Client: The target is a GNAT family N-acetyltransferase from Enterobacterales: MKKLAEINVCTERLKLTPLKLGDARKLSELSNYKEITEKVDILTTPFTEEDAKKLLSCESGRDECFFGVFLNEDSTLVAVIGAHSDGHAVIEIGYWAHPAYKRKGYVSEAVKNLTTGIHQLYPDFKIIAECRLENLPSYLLLKKCGFISTGIAGHRPGRKILIWRKQ

The starting minibinder is: MTIEELEALYEKVRTTPSPLDEFVRTMLAIFKEAARLFQDPDATEEERERLDVLMQKAITELEKNADIVYNYYGGVN

In silico complex, binder last:
Amino acid sequence: MKKLAEINVCTERLKLTPLKLGDARKLSELSNYKEITEKVDILTTPFTEEDAKKLLSCESGRDECFFGVFLNEDSTLVAVIGAHSDGHAVIEIGYWAHPAYKRKGYVSEAVKNLTTGIHQLYPDFKIIAECRLENLPSYLLLKKCGFISTGIAGHRPGRKILIWRKQ
Amino acid sequence: MTIEELEALYEKVRTTPSPLDEFVRTMLAIFKEAARLFQDPDATEEERERLDVLMQKAITELEKNADIVYNYYGGVN
Repeated sequence: MKKLAEINVCTERLKLTPLKLGDARKLSELSNYKEITEKVDILTTPFTEEDAKKLLSCESGRDECFFGVFLNEDSTLVAVIGAHSDGHAVIEIGYWAHPAYKRKGYVSEAVKNLTTGIHQLYPDFKIIAECRLENLPSYLLLKKCGFISTGIAGHRPGRKILIWRKQ
Repeated sequence: MTIEELEALYEKVRTTPSPLDEFVRTMLAIFKEAARLFQDPDATEEERERLDVLMQKAITELEKNADIVYNYYGGVN
């Protein structure tokens, strides 16, 4: 059976690989900002290394993976992209980035390349994201990455679905 | 902030020369406040229509600099 955790992606500046237990400290240090933990439901406030270990060792029973976005230059973890199967041929993605590594285009580069990798693994699946109305910056980032607004309400209140189109 | 005040702020920001990063930051703040008012369950249909127009106007301005918008502010979804 194919699994999201088999995906590894390399770009000019980035390596996208599944986060492992050994990455727990890096994950907690990246994620433990109030502006992130308050917006990402699976992250506690504060988000400690122990919380990160629990997150990375959790078995949900669904095909899902948290991809670390690492710089090729020095292996710094700059962002996380979560990919989650709904069990019905749909993969939903979400992401959060370290506040200090904004403005470099890392997230858009990572999302573009990960969605291509997901499509290669699952050519017949839809790839979606949910985006809040007020989160115009993420909407524009997703649009840049090939997502198209559907106008359809997502599963969570206040969010609309975007669908990825192969470029 | 009232819809009238927000509309006036949009026009002031649109017509007043400013550094690009300040323009983007302020226009994005206008969009976010308009979206908040739009989602208020007590907003009338007429109010939502005005806010939708304002949101579309702000989007038009922000899309001219989309790479700055998403690179600076688009890191959590």

Consultant: Every structure, gain and loss discussed here is computed rather than measured.

Client: The first candidate carries E63M and A66V. Binder Glu63, in helix 3, forms a salt bridge with target Lys143, while Ala66, in helix 4, grazes target Leu140. Would it be preferred over the starting design?

Consultant: No, the start is predicted to bind far better and remains the working design. The candidate has no reliable bound position. Losing the salt bridge may contribute, though the two mutations cannot be separated.

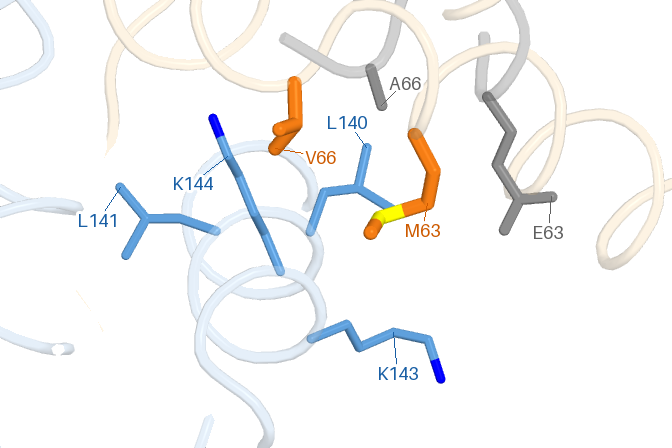
E63M and A66V, with old side chains gray, new ones orange, and target Leu140, Leu141, Lys143 and Lys144 blue. Here and below, any dashes link polar atoms that lie close in one sampled model; the text counts only contacts that most of the models share.

Client: Binder Leu62, in helix 3, rests on target Leu136, and Tyr70, in helix 4, covers target Leu140, Leu141 and Lys144. Do L62M and Y70R make the binder stick better?

Consultant: No, predicted binding is much worse, and no convincing complex emerges. A flexible methionine and a charged arginine may be poor partners for this leucine-rich surface.

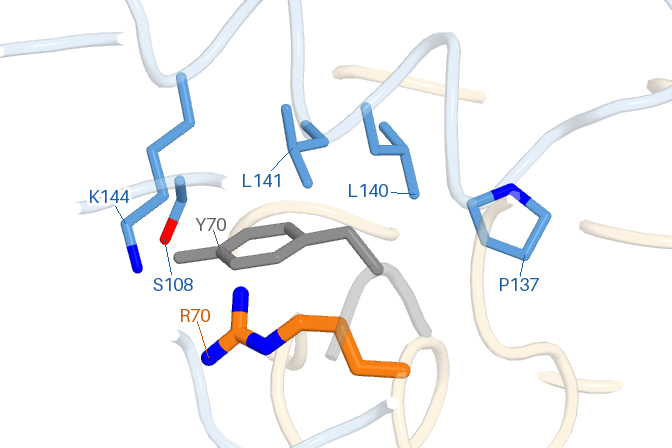
Y70R beside target Leu140, Leu141 and Lys144.

Client: Next come Y70I, at that same position, and V76P. Val76, in the binder's tail loop, touches target Lys39 and Trp96, and its backbone hydrogen-bonds to target Asn135. Is binding more or less avid?

Consultant: More avid, by prediction, so this becomes the working design. Ile70 keeps both target leucines, while Pro76 keeps valine's contacts and adds target Ile36 and Val40. Elsewhere, binder Met55 and Glu63 reach target Leu133 and Leu140 respectively, and binder Asp67 pairs with target Lys144, although binder Asn71, Tyr73 and Gly75 each lose an interaction. Proline may stiffen the tail in a shape that fits, but either mutation could explain the gain.

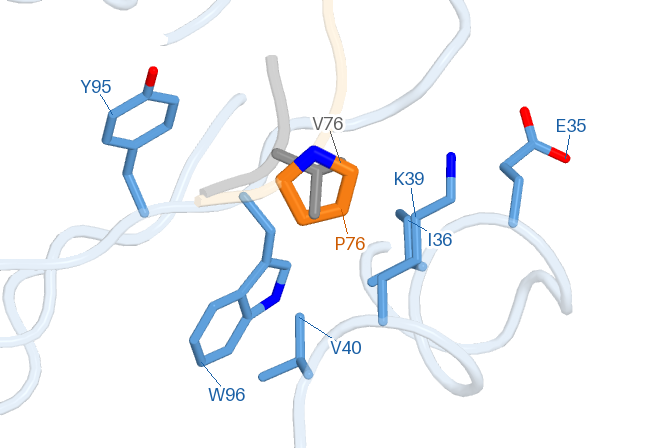
V76P among target Ile36, Lys39, Val40 and Trp96.

Client: Binder Phe31, in helix 2, lies against target Glu134 and Leu136, and Ile70 against target Leu140 and Leu141. Would F31H with I70A compromise the hold?

Consultant: Yes, the modelled hold weakens. His31 keeps the same partners, but Ala70 loses target Leu140. Binder Asn71 and Tyr73 regain interactions, without making up the difference. Alanine is plausibly too small for this hydrophobic patch.

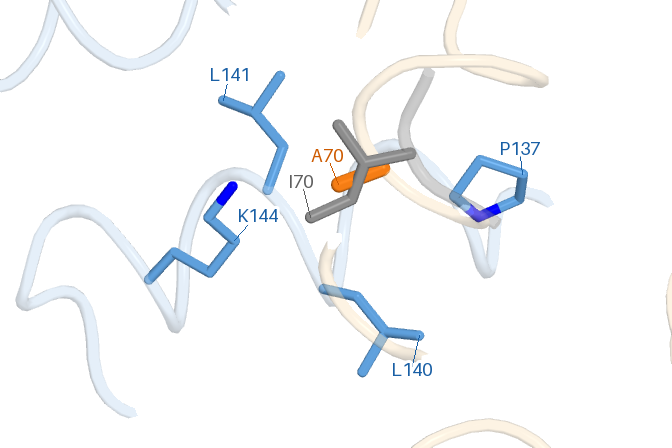
I70A with target Pro137, Leu140, Leu141 and Lys144.

Client: Binder Tyr72, in helix 4, leans on target Arg103, and the tail's Gly75 makes a backbone hydrogen bond to target Ser138. Does the binder attach better after Y72N and G75A?

Consultant: No, it is expected to attach less well. Ala75 keeps the hydrogen bond, but Asn72 finds no lasting partner, and binder Glu63 leaves target Leu140. Asparagine probably cannot replace a broad ring lying against arginine.

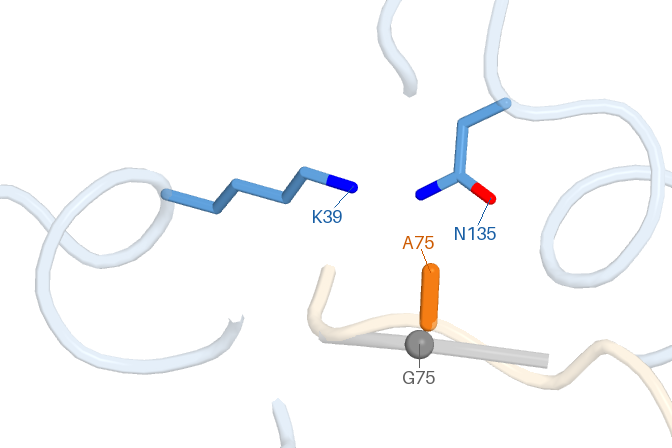
G75A near target Lys39 and Asn135.

Client: Binder Met55, in helix 3, touches target Leu133, and Val69, in helix 4, sits on target Pro137 and Leu140. Is M55R with V69F favourable or unfavourable?

Consultant: Strongly unfavourable in the prediction, which yields no dependable complex. Phenylalanine may overcrowd valine's site, or arginine's charge may sit badly beside leucine.

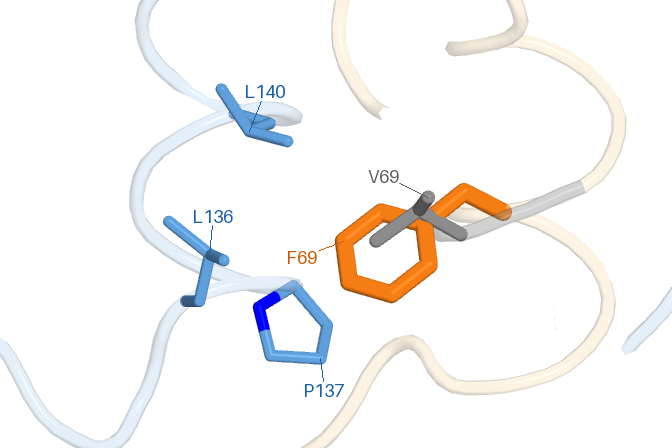
V69F with target Leu136, Pro137 and Leu140.

Client: A66V returns with G74E. Binder Ala66 skims target Leu140, and the tail's Gly74 hydrogen-bonds through its backbone to target Lys102. Would this candidate be preferred?

Consultant: No, the working design is predicted to bind far better. Val66 still only skims, and Glu74 has no stable contact. Binder Tyr73 gains target Pro137, but binder Gln39 loses its hydrogen bond to target Glu134, and Met55 leaves target Leu133. The tail may need glycine's flexibility, or valine, present in both poor candidates, may crowd position 66.

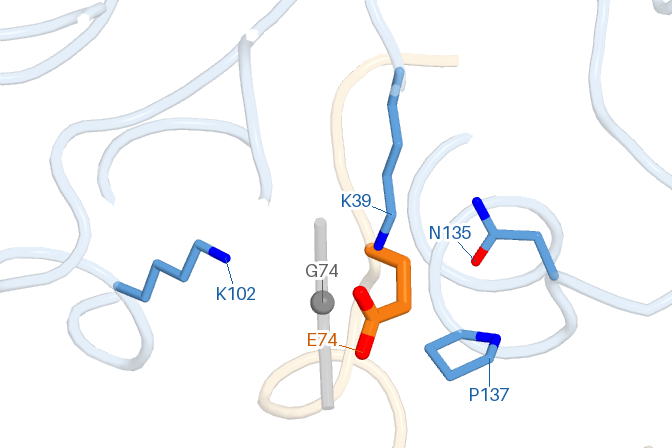
G74E near target Lys39, Lys102, Asn135 and Pro137.

Client: Binder Ile70 covers target Leu140 and Leu141, while Pro76 nestles among target Ile36, Lys39, Val40 and Trp96. Do I70A and P76V improve binding?

Consultant: No, computed binding falls sharply. Ala70 touches both leucines this time, but Val76 misses target Val40. Helix 4 gains contacts, while helix 2 sheds some with target Leu133 and Leu136. The fall exceeds that of the earlier I70A candidate, which suggests, without proving, that proline matters.

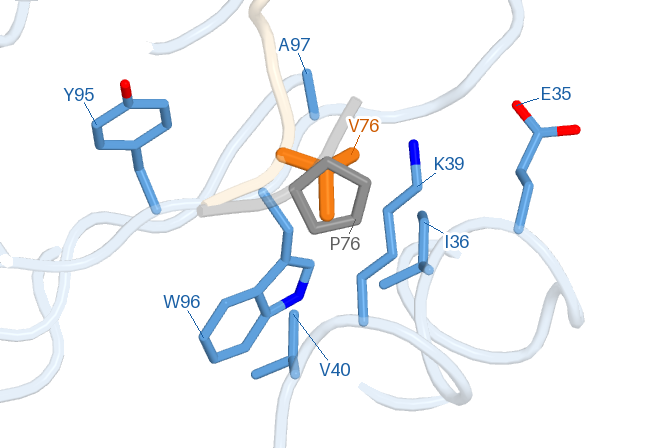
P76V among target Ile36, Lys39, Val40 and Trp96.

Client: Binder Val69 meets target Pro137 and Leu140, and Tyr72 meets target Arg103. After V69I and Y72L, does the binder bind more or less avidly?

Consultant: Much less avidly, the prediction says. Both new residues keep those partners, but binder Gln39 loses its bond to target Glu134, and Glu63 slips off target Leu140. Altered shapes may nudge the helices, though the contacts hardly explain so large a drop.

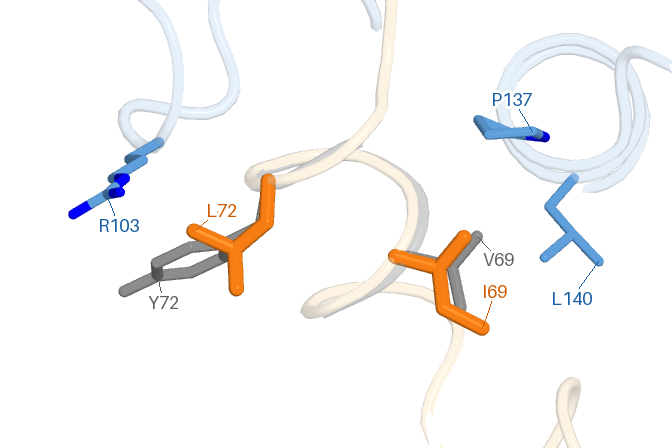
V69I and Y72L with target Arg103, Pro137 and Leu140.

Client: Binder Leu28, in helix 2, contacts target Leu136 and Pro137. Would L28F compromise the hold when paired with Y72F, which alters the ring against target Arg103?

Consultant: Yes, a severe loss is predicted, with no trustworthy placement of the binder. Extra bulk at position 28 is a plausible cause, but tyrosine's missing hydroxyl could also count.

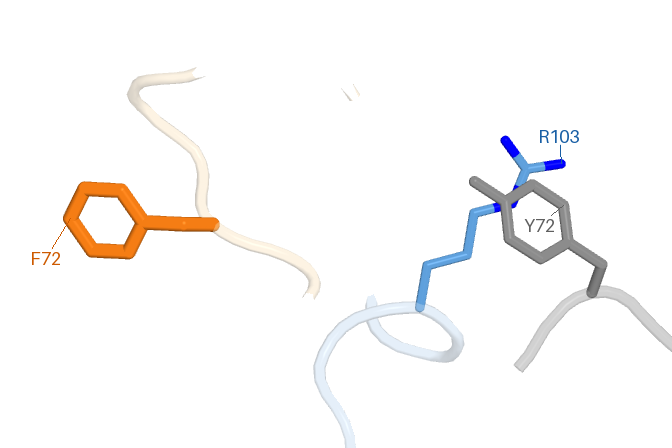
Y72F near target Arg103, superimposed on the working design's pose.

Client: Binder Asp67, in helix 4, has a salt bridge with target Lys144, and Gly75 bonds to target Ser138. Is attachment better after D67E and G75V?

Consultant: No, modelled attachment is far poorer. Val75 reaches target Tyr95, Trp96, Ala97 and Val107, and binder Ile70 and Tyr73 add contacts. Yet Glu67 loses the bridge, and binder Leu28, Phe38 and Gln39 all lose interactions. Accommodating valine may pull helix 2 out of place.

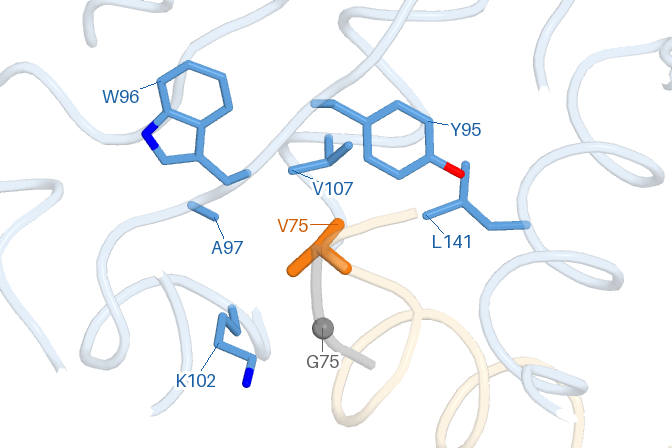
G75V among target Tyr95, Trp96, Ala97 and Val107.

Client: Binder Leu62 presses on target Leu136, and Val69 on target Pro137 and Leu140. State whether L62I with V69K is favourable or unfavourable.

Consultant: Highly unfavourable, as computed, and the bound arrangement is uncertain. Burying lysine's charge against nonpolar residues is probably costly, and isoleucine's branching may also fit poorly.

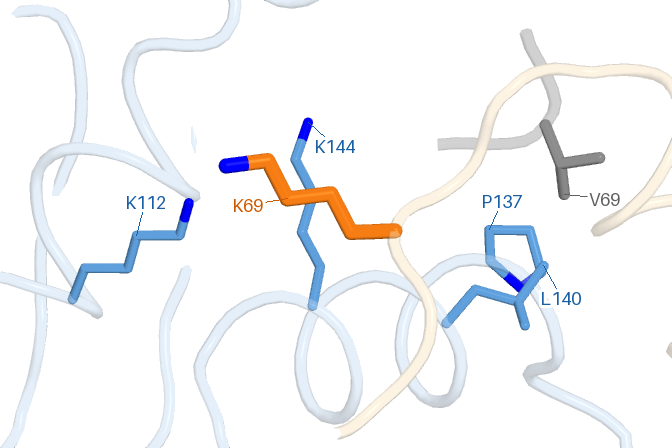
V69K near target Pro137 and Leu140, overlaid on the working design's pose.

Client: Binder Gln39, in helix 2, touches target Leu133 and hydrogen-bonds to target Glu134. Binder Glu63 touches target Leu140 and pairs with target Lys143. Would a candidate with Q39N and E63K be preferred?

Consultant: No, predicted binding strongly favours the working design. The candidate settles into no clear position. Lys63 would likely repel target Lys143, and asparagine may fall short of glutamine's partners.

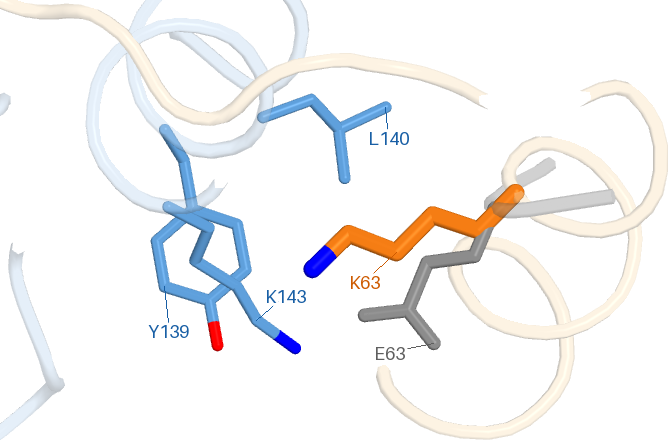
E63K near target Tyr139, Leu140 and Lys143, placed on the working design's pose.

Client: Q39Y replaces that same glutamine, and V69I the valine on target Pro137 and Leu140. Do they make the binder stick better?

Consultant: No, expected binding is far worse, with no credible complex to inspect. Both V69I candidates fare badly, hinting at limited room there, though the bulky tyrosine may contribute.

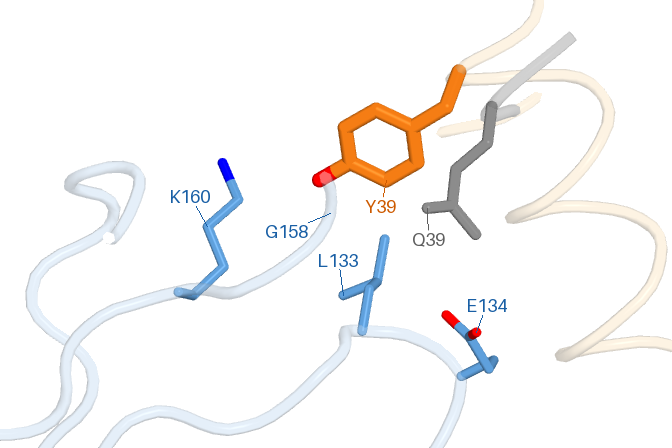
Q39Y beside target Leu133 and Glu134.

Client: In helix 4, binder Ile70 lies on target Leu140 and Leu141, and Asn71 on target Arg103. Is binding more or less avid after I70V and N71M?

Consultant: Far less avid, as modelled. Both positions keep their partners and binder Tyr73 gains target Pro137, but binder Ala35, Phe38 and Gln39 lose interactions with target Leu133 or Glu134. Changes in helix 4 may tilt helix 2 away.

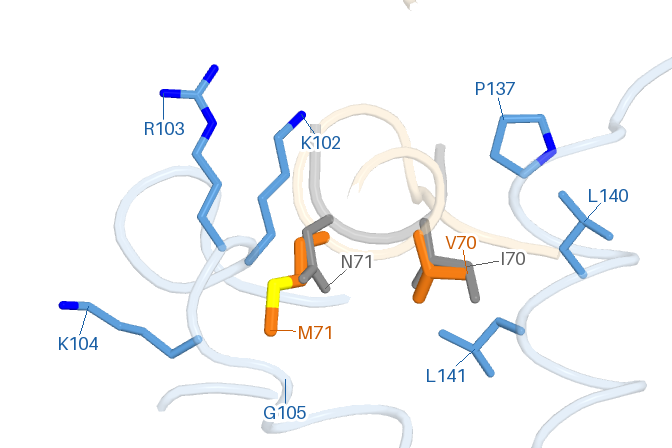
I70V and N71M with target Arg103, Leu140 and Leu141.

Client: Binder Ala35, in helix 2, sits against target Leu133 and Glu134, and binder Met55 shares that leucine. Would A35S and M55I compromise the hold?

Consultant: Yes, greatly, according to the prediction, which cannot place the binder reliably. Polar serine and shorter, branched isoleucine may spoil the nonpolar cover over target Leu133.

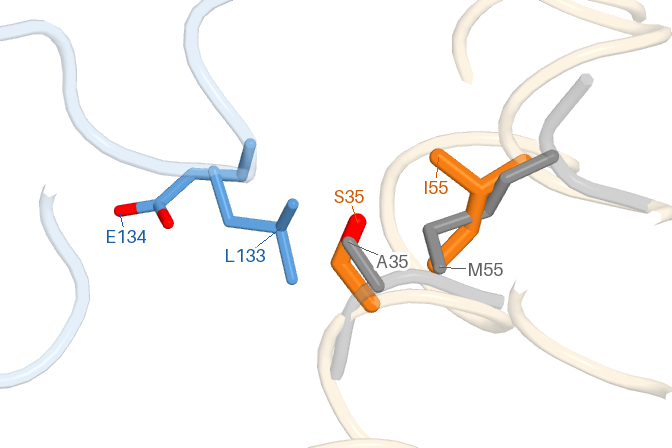
A35S and M55I near target Leu133 and Glu134, superimposed on the working design's pose.

Client: Binder Phe31 touches target Glu134 and Leu136, and Asn71 touches target Arg103. Does the binder attach better after F31H and N71D?

Consultant: Yes, it is predicted to attach better, and both mutations are kept. His31 and Asp71 retain those partners, and binder Ile70 adds target Lys144. Aspartate may complement arginine's positive charge, although no salt bridge appears. F31H also occurs in a poorer candidate, so its own contribution is unresolved.

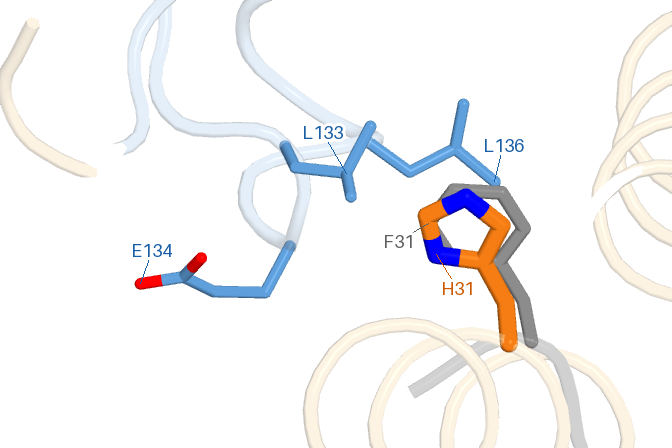
F31H beside target Leu133, Glu134 and Leu136.

Client: Which design is best overall?

Consultant: This last one, carrying F31H, Y70I, N71D and V76P. It has a confidently modelled interface and is predicted to bind far better than the start: MTIEELEALYEKVRTTPSPLDEFVRTMLAIHKEAARLFQDPDATEEERERLDVLMQKAITELEKNADIVIDYYGGPN

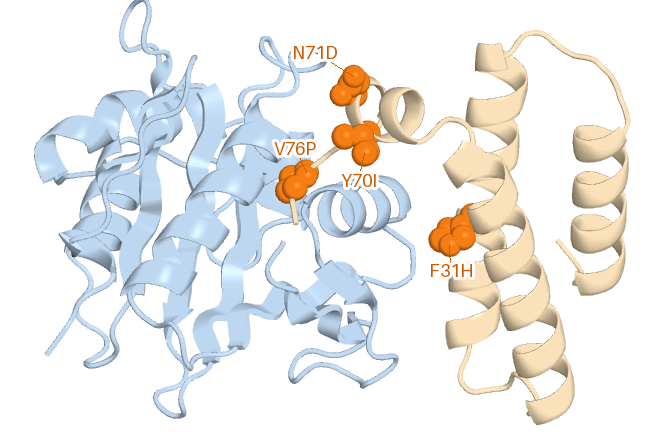
The final complex, with the target pale blue, the binder pale orange and the mutated side chains as orange spheres.

Client: What does this target want from a binder?

Consultant: The predictions favour closely fitted, mostly nonpolar cover from target Leu133 to Leu141. Binder Ala35, Phe38, Gln39 and Met55 surround target Leu133, while binder Leu28, His31, Ile59 and Leu62 meet target Leu136. A compact valine at 69 suits target Pro137 and Leu140, and isoleucine at 70 extends the cover to target Leu141.

Around that patch they favour acidic side chains, with binder Glu63, Asp67 and Asp71 facing target Lys143, Lys144 and Arg103 respectively, and binder Tyr72 also against the arginine. In the tail they favour glycines at 74 and 75 and proline at 76 beside target Trp96. Binder Asn77, never mutated, pairs its backbone with target Tyr95.

Candidates fare worse in the predictions when they add bulk or charge at 69, shrink Ile70, remove the salt bridges, or gain local contacts while loosening helix 2. Since every candidate changes two residues, each single-position preference remains an inference.